Scientist: Our nanobody covers a surface of helices, strands and loops on the bifunctional adenosylcobinamide kinase/adenosylcobinamide-phosphate guanylyltransferase of Metabacillus fastidiosus.

The target sequence is MHFVCGGAFQGKKKWVKSFYKLDDEQCRCFNGYSELVFPDLSSCNGIVIIEGIEMMIQSFGSVNARQEFRSILEQWMDWILSSVQNKLIIIGCEIGMGIVPLEKENRVWRDIVGWCYQDIAARASRVDKVWCGLAERLK

The starting binder is QLQLVESGGGLVQAGGSMRLSCAASRNIRNDIVGWHRQAPGKQRELVAKIDIIGTAYADSVKGRFTISRDNTKNTVYLQMNSLKVEDTAVYYCAASDIRRVKTYWGQGTQVTVSS

Colleague: Every structure and effect on binding here comes from computation rather than experiment. Numbering runs sequentially along each chain, not by an antibody scheme.

Scientist: The first round changes binder Ile32 to Val in CDR1 and Arg99 to Lys in CDR3. Ile32 rests against target Val84, while Arg99 lies along target Lys21 and Gln26, with a backbone hydrogen bond to the latter. Does this reduce affinity?

Colleague: Yes, predicted affinity falls sharply. No reliable binding arrangement emerges, so contacts cannot tell us which of these conservative substitutions matters. The start remains our working design.

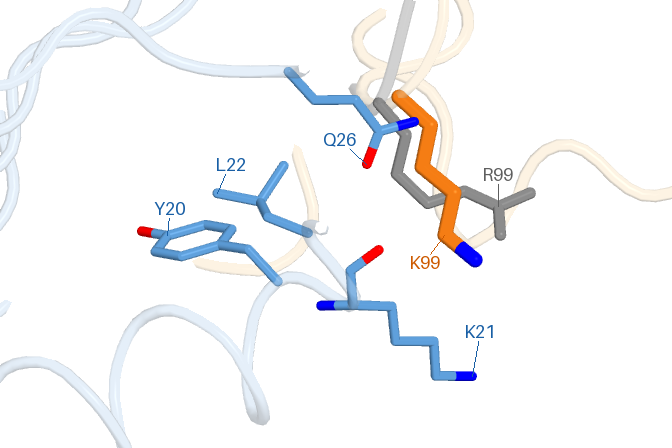
Binder Arg99 to Lys, old side chain gray and new orange, with target Tyr20, Lys21, Leu22 and Gln26 in blue. In every panel, a dashed line is a polar contact in that particular model; the text follows the consensus of the predictions, so the two can differ.

Scientist: Binder Gly54, in CDR2, grazes target Ser125. Were the binder to carry Gly54 to Ser, plus Arg99 to His beside target Lys21 and Gln26, how would it fare?

Colleague: Likely far worse than the working design, and it cannot be placed with confidence. Serine may restrict the loop, or histidine may fit poorly, but the effects are inseparable. Neither is kept.

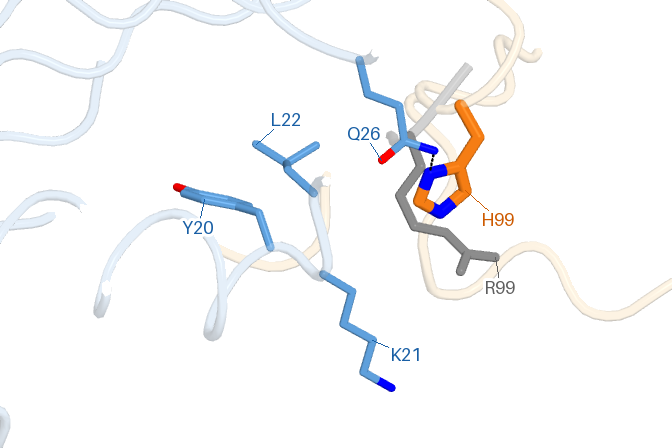
Binder Arg99 to His, with target Tyr20, Lys21, Leu22 and Gln26.

Scientist: Next come binder Ile53 to Gln in CDR2 and Val101 to Asn in CDR3. Ile53 nestles among target His2, Phe19, Ser125 and Arg126; Val101 skims target Gly46 and Gln85. Would this variant bind less well?

Colleague: Yes, much less well by prediction, so both are dropped. There is no trustworthy structure, though a polar amide might be a poor replacement for hydrocarbon against target Phe19.

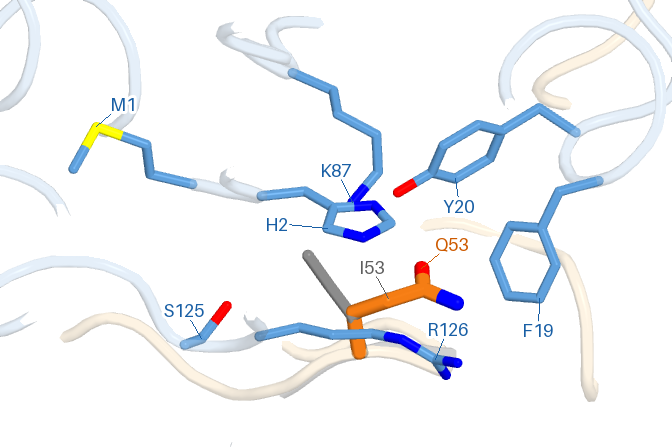
Binder Ile53 to Gln, with target residues including His2, Phe19, Ser125 and Arg126.

Scientist: Binder Val33, in CDR1, lightly brushes target Val84. Does Val33 to Phe reduce affinity when paired with Arg99 to Gly, which removes the side chain lying along target Lys21 and Gln26?

Colleague: No, predicted affinity increases, and this becomes the working design. Phe33 still only brushes Val84, and Gly99 just reaches target Leu22, Gln26 and Ile47. Elsewhere, binder Lys49 gains contact with target Val84, binder Val101 gains a backbone hydrogen bond to target Gln85, and binder Ile98 leaves target Lys87. Glycine may let CDR3 settle differently, but this round isolates neither substitution.

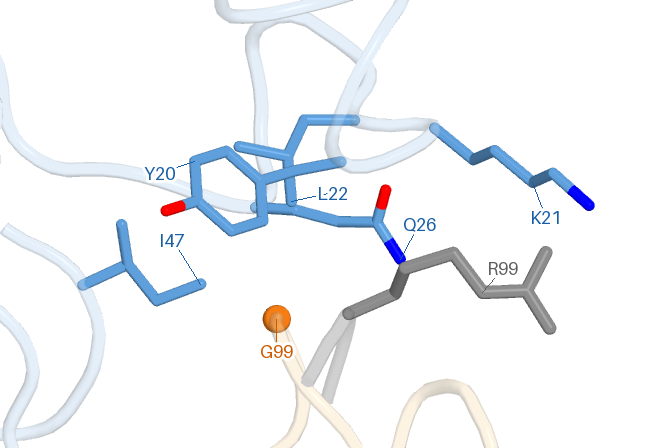
Binder Arg99 to Gly, with target Tyr20, Lys21, Leu22, Gln26 and Ile47.

Scientist: In CDR2, binder Lys49 hydrogen bonds to the target backbone at Ile80, Ser83 and Asn86, and leans on Ile80 and Val84. In CDR3, Ile98 touches target Tyr20 and Ile47. How would Lys49 to Tyr with Ile98 to Met fare?

Colleague: Far worse, the prediction says, with no dependable complex, so the working design stands. Tyrosine probably cannot reproduce lysine's bonds to backbone oxygens, although methionine may contribute too.

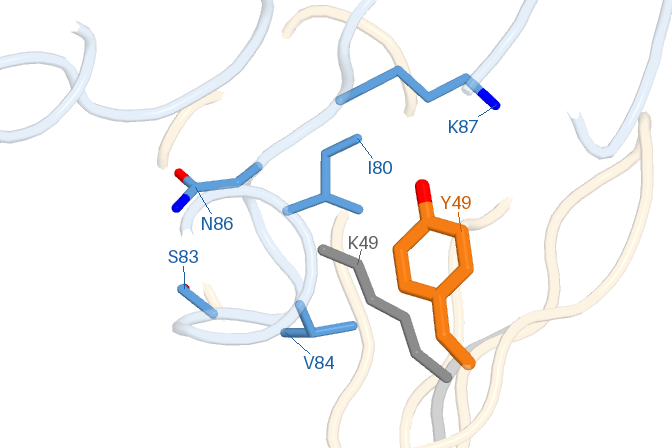
Binder Lys49 to Tyr, with target Ile80, Ser83, Val84, Asn86 and Lys87.

Scientist: Binder Ala56, in CDR2, sits against target Leu81, and Ser96, in CDR3, against target Gln85. Would a variant with Ala56 to Ile and Ser96 to Gln bind less well?

Colleague: Yes, it is expected to bind far less well, and is set aside. Its placement is uncertain. Both side chains grow, so either could have the wrong shape for its surroundings.

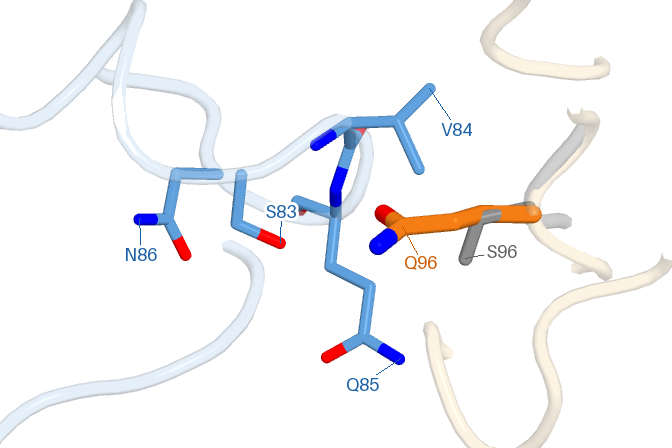
Binder Ser96 to Gln, overlaid on the earlier design's pose, with target Ser83, Val84, Gln85 and Asn86.

Scientist: Within CDR3, Gly99 skims target Leu22, Gln26 and Ile47, and Thr103 hydrogen bonds to target Gln85. Does Gly99 to Arg with Thr103 to Ala reduce affinity?

Colleague: Yes, computed affinity drops steeply, leaving no convincing arrangement. Alanine lacks threonine's hydroxyl, and arginine may undo a useful loop shape; either could matter. Gly99 and Thr103 stay.

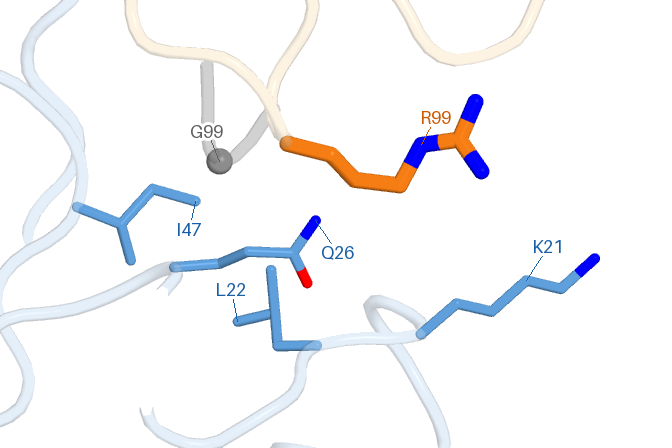
Binder Gly99 to Arg, with target Lys21, Leu22, Gln26 and Ile47.

Scientist: Were the binder to carry only Lys49 to Arg, at the position bonded to the backbone of target Ile80, Ser83 and Asn86, how would it fare?

Colleague: Likely far worse, so lysine stays. Arginine still bonds to target Ile80 and Asn86 and touches Ile80 and Leu81, but it loses the Ser83 bond and brings its positive charge near target Lys87. Binder Val101 also loses its backbone bond to target Gln85. The site seems to suit lysine's compact charged tip better than arginine's broad one.

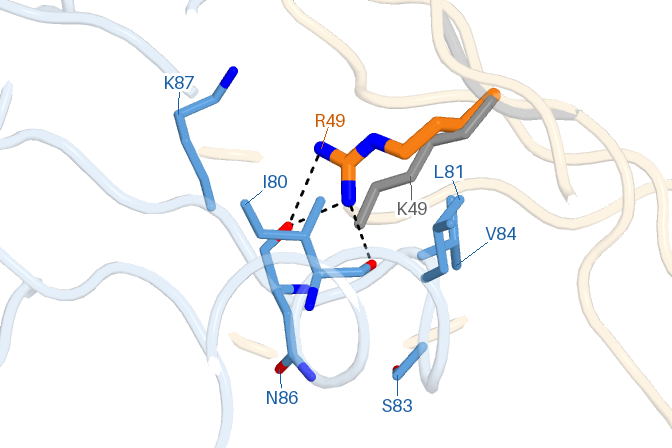
Binder Lys49 to Arg, with target residues including Ile80, Ser83, Asn86 and Lys87.

Scientist: Binder Ile53 now contacts target His2, Phe19, Tyr20, Lys87, Ser125 and Arg126. Would the Ile53 to Val variant bind less well?

Colleague: No, it is predicted to bind better, and Val53 enters the working design. Valine touches the same residues, so the contacts do not explain the gain. A smaller branched side chain may simply fit more comfortably in this version of the binder.

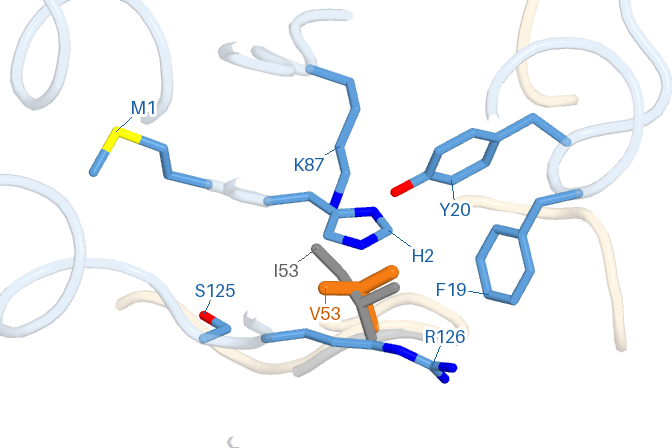
Binder Ile53 to Val, with target residues including His2, Phe19, Tyr20 and Arg126.

Scientist: Binder Val101 has that backbone hydrogen bond to target Gln85. Does Val101 to Ala reduce affinity?

Colleague: No, modelled affinity seems steady, and the working design keeps valine. Alanine makes only glancing contact with Gln85, which suggests that neither the bond nor valine's extra bulk contributes much here.

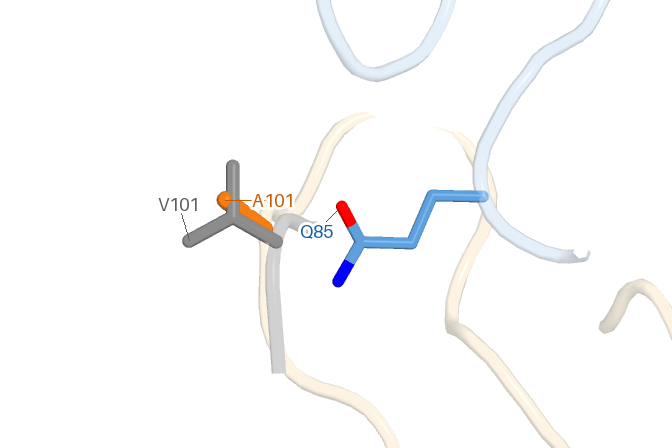
Binder Val101 to Ala, with target Gln85.

Scientist: Binder Phe33 hardly reaches target Val84, while Ser96 rests on target Gln85. With Phe33 to Val and Ser96 to Phe, how would the binder fare?

Colleague: Likely better, and both are carried forward. Val33 remains marginal, whereas Phe96 lies against target Ile47 as well as Gln85. Binder Ile32 gains contact with target Lys87, and Gly99 a backbone hydrogen bond to target Gln26. Binder Arg29 no longer sits near the like charge of target Lys21. Against that, binder Ile98 leaves target Tyr20 and Val101 loses its bond to target Gln85. The ring covering hydrophobic Ile47 is a plausible cause, though the substitutions come together.

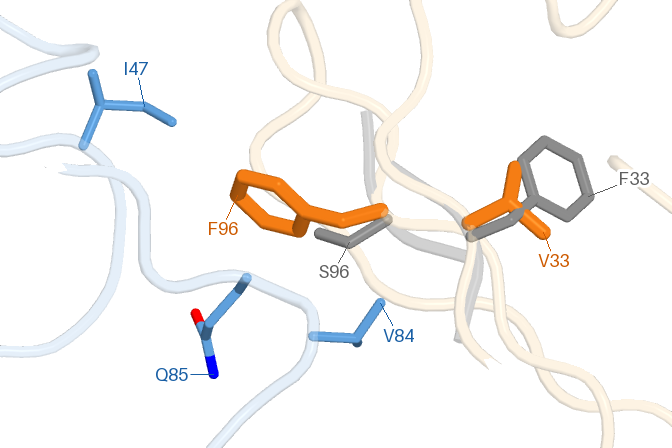
Binder Ser96 to Phe and Phe33 to Val, with target Ile47, Val84 and Gln85.

Scientist: Binder Val53 now sits among target His2, Phe19, Tyr20 and Arg126. Would changing Val53 to Ile make it bind less well?

Colleague: No, it is expected to bind about as well, so valine remains. Isoleucine has the same partners. Valine's earlier advantage apparently depends on the surrounding interface.

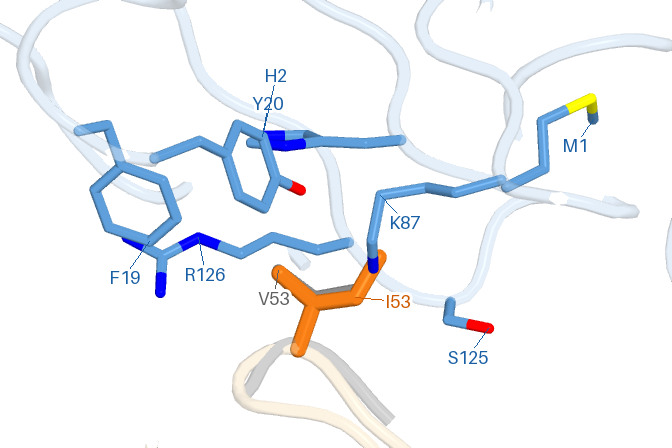
Binder Val53 to Ile, with target residues including His2, Phe19, Tyr20 and Arg126.

Scientist: Binder Tyr57, in CDR2, grazes target Leu81, and Ala94, in CDR3, grazes target Val84. Does Tyr57 to Leu with Ala94 to Trp reduce affinity?

Colleague: Yes, the predicted loss is large, and neither is kept. Without a reliable complex, I can only suggest that tryptophan crowds the interface, or that losing tyrosine unsettles CDR2.

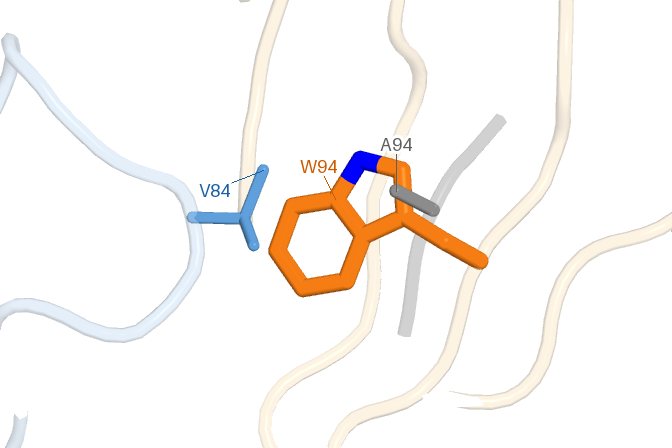
Binder Ala94 to Trp, with target Val84.

Scientist: Binder Ile32 touches target Val84 and Lys87, and Ile52, in CDR2, lies against target Phe19 and Tyr20. How would Ile32 to Leu with Ile52 to Val fare?

Colleague: Likely far worse, with no clear placement, so both isoleucines stay. The replacements are still hydrophobic, which hints that branching or reach matters at one or both positions.

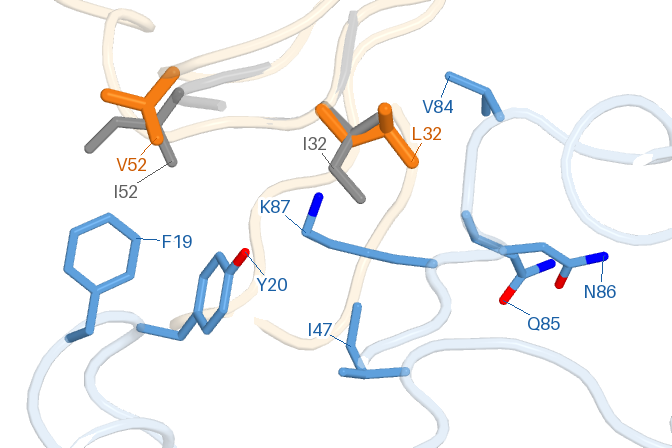
Binder Ile32 to Leu and Ile52 to Val, overlaid on the earlier design's pose, with target residues including Phe19, Tyr20, Val84 and Lys87.

Scientist: Take binder Lys49 to His alone, replacing the side chain bonded to the backbone of target Ile80, Ser83 and Asn86. Would that bind less well?

Colleague: Yes, computed binding is much weaker, and lysine is retained. No dependable structure results, but histidine is shorter and mostly uncharged, so it probably cannot engage those backbone oxygens as lysine does.

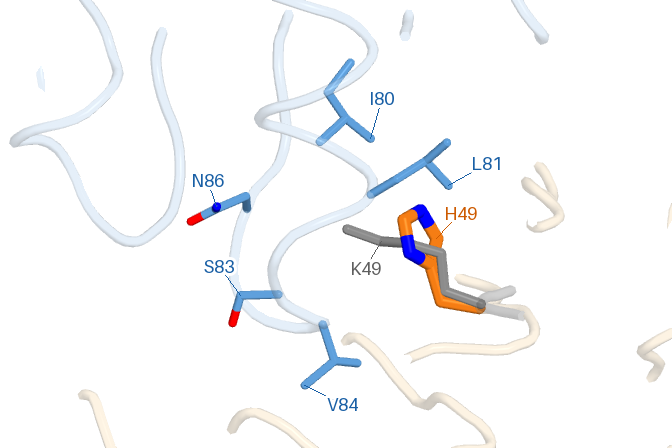
Binder Lys49 to His, with target Ile80, Leu81, Ser83, Val84 and Asn86.

Scientist: Which design ranks highest overall?

Colleague: The working design, which is predicted to bind far better than the start. It carries Ile53 to Val, Ser96 to Phe and Arg99 to Gly, with position 33 back at valine.

Its sequence is QLQLVESGGGLVQAGGSMRLSCAASRNIRNDIVGWHRQAPGKQRELVAKIDIVGTAYADSVKGRFTISRDNTKNTVYLQMNSLKVEDTAVYYCAAFDIGRVKTYWGQGTQVTVSS

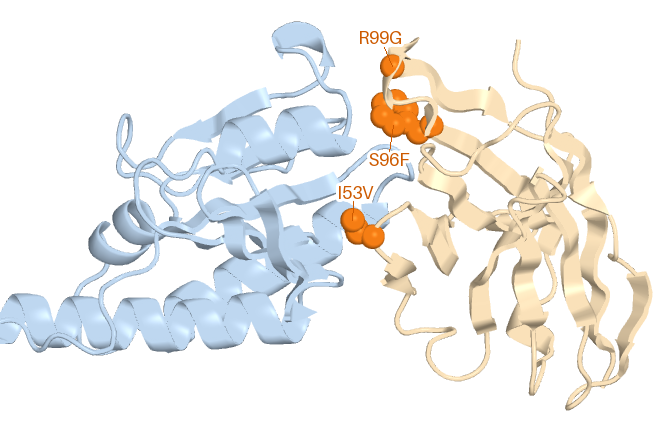
The whole final complex, target pale blue and binder pale orange, with side chains that differ from the start as orange spheres.

Scientist: So what does this target want from a binder?

Colleague: The predictions most clearly favor lysine at binder position 49, bonded to the backbone of target Ile80, Ser83 and Asn86. Around it, they favor branched hydrophobic side chains: Ile32 against target Val84 and Lys87, Ile52 against target Phe19 and Tyr20, and valine or isoleucine at 53. In CDR3, they favor phenylalanine at 96 over target Ile47 and Gln85, and glycine at 99 by target Gln26, though each arrives with another substitution. Position 101 tolerates alanine where tried.

Binder Asp51 forms a salt bridge with target Lys87, and framework His36 and Leu46 cover target Leu81, Ser83 and Val84, but no round tests them.

The predictions argue against replacing Lys49, even with arginine. Less certainly, because the evidence comes from pairs, they discourage a polar residue at 53, extra bulk at 56 or 94, reshaping Ile32 or Ile52, and removing the hydroxyl of Thr103.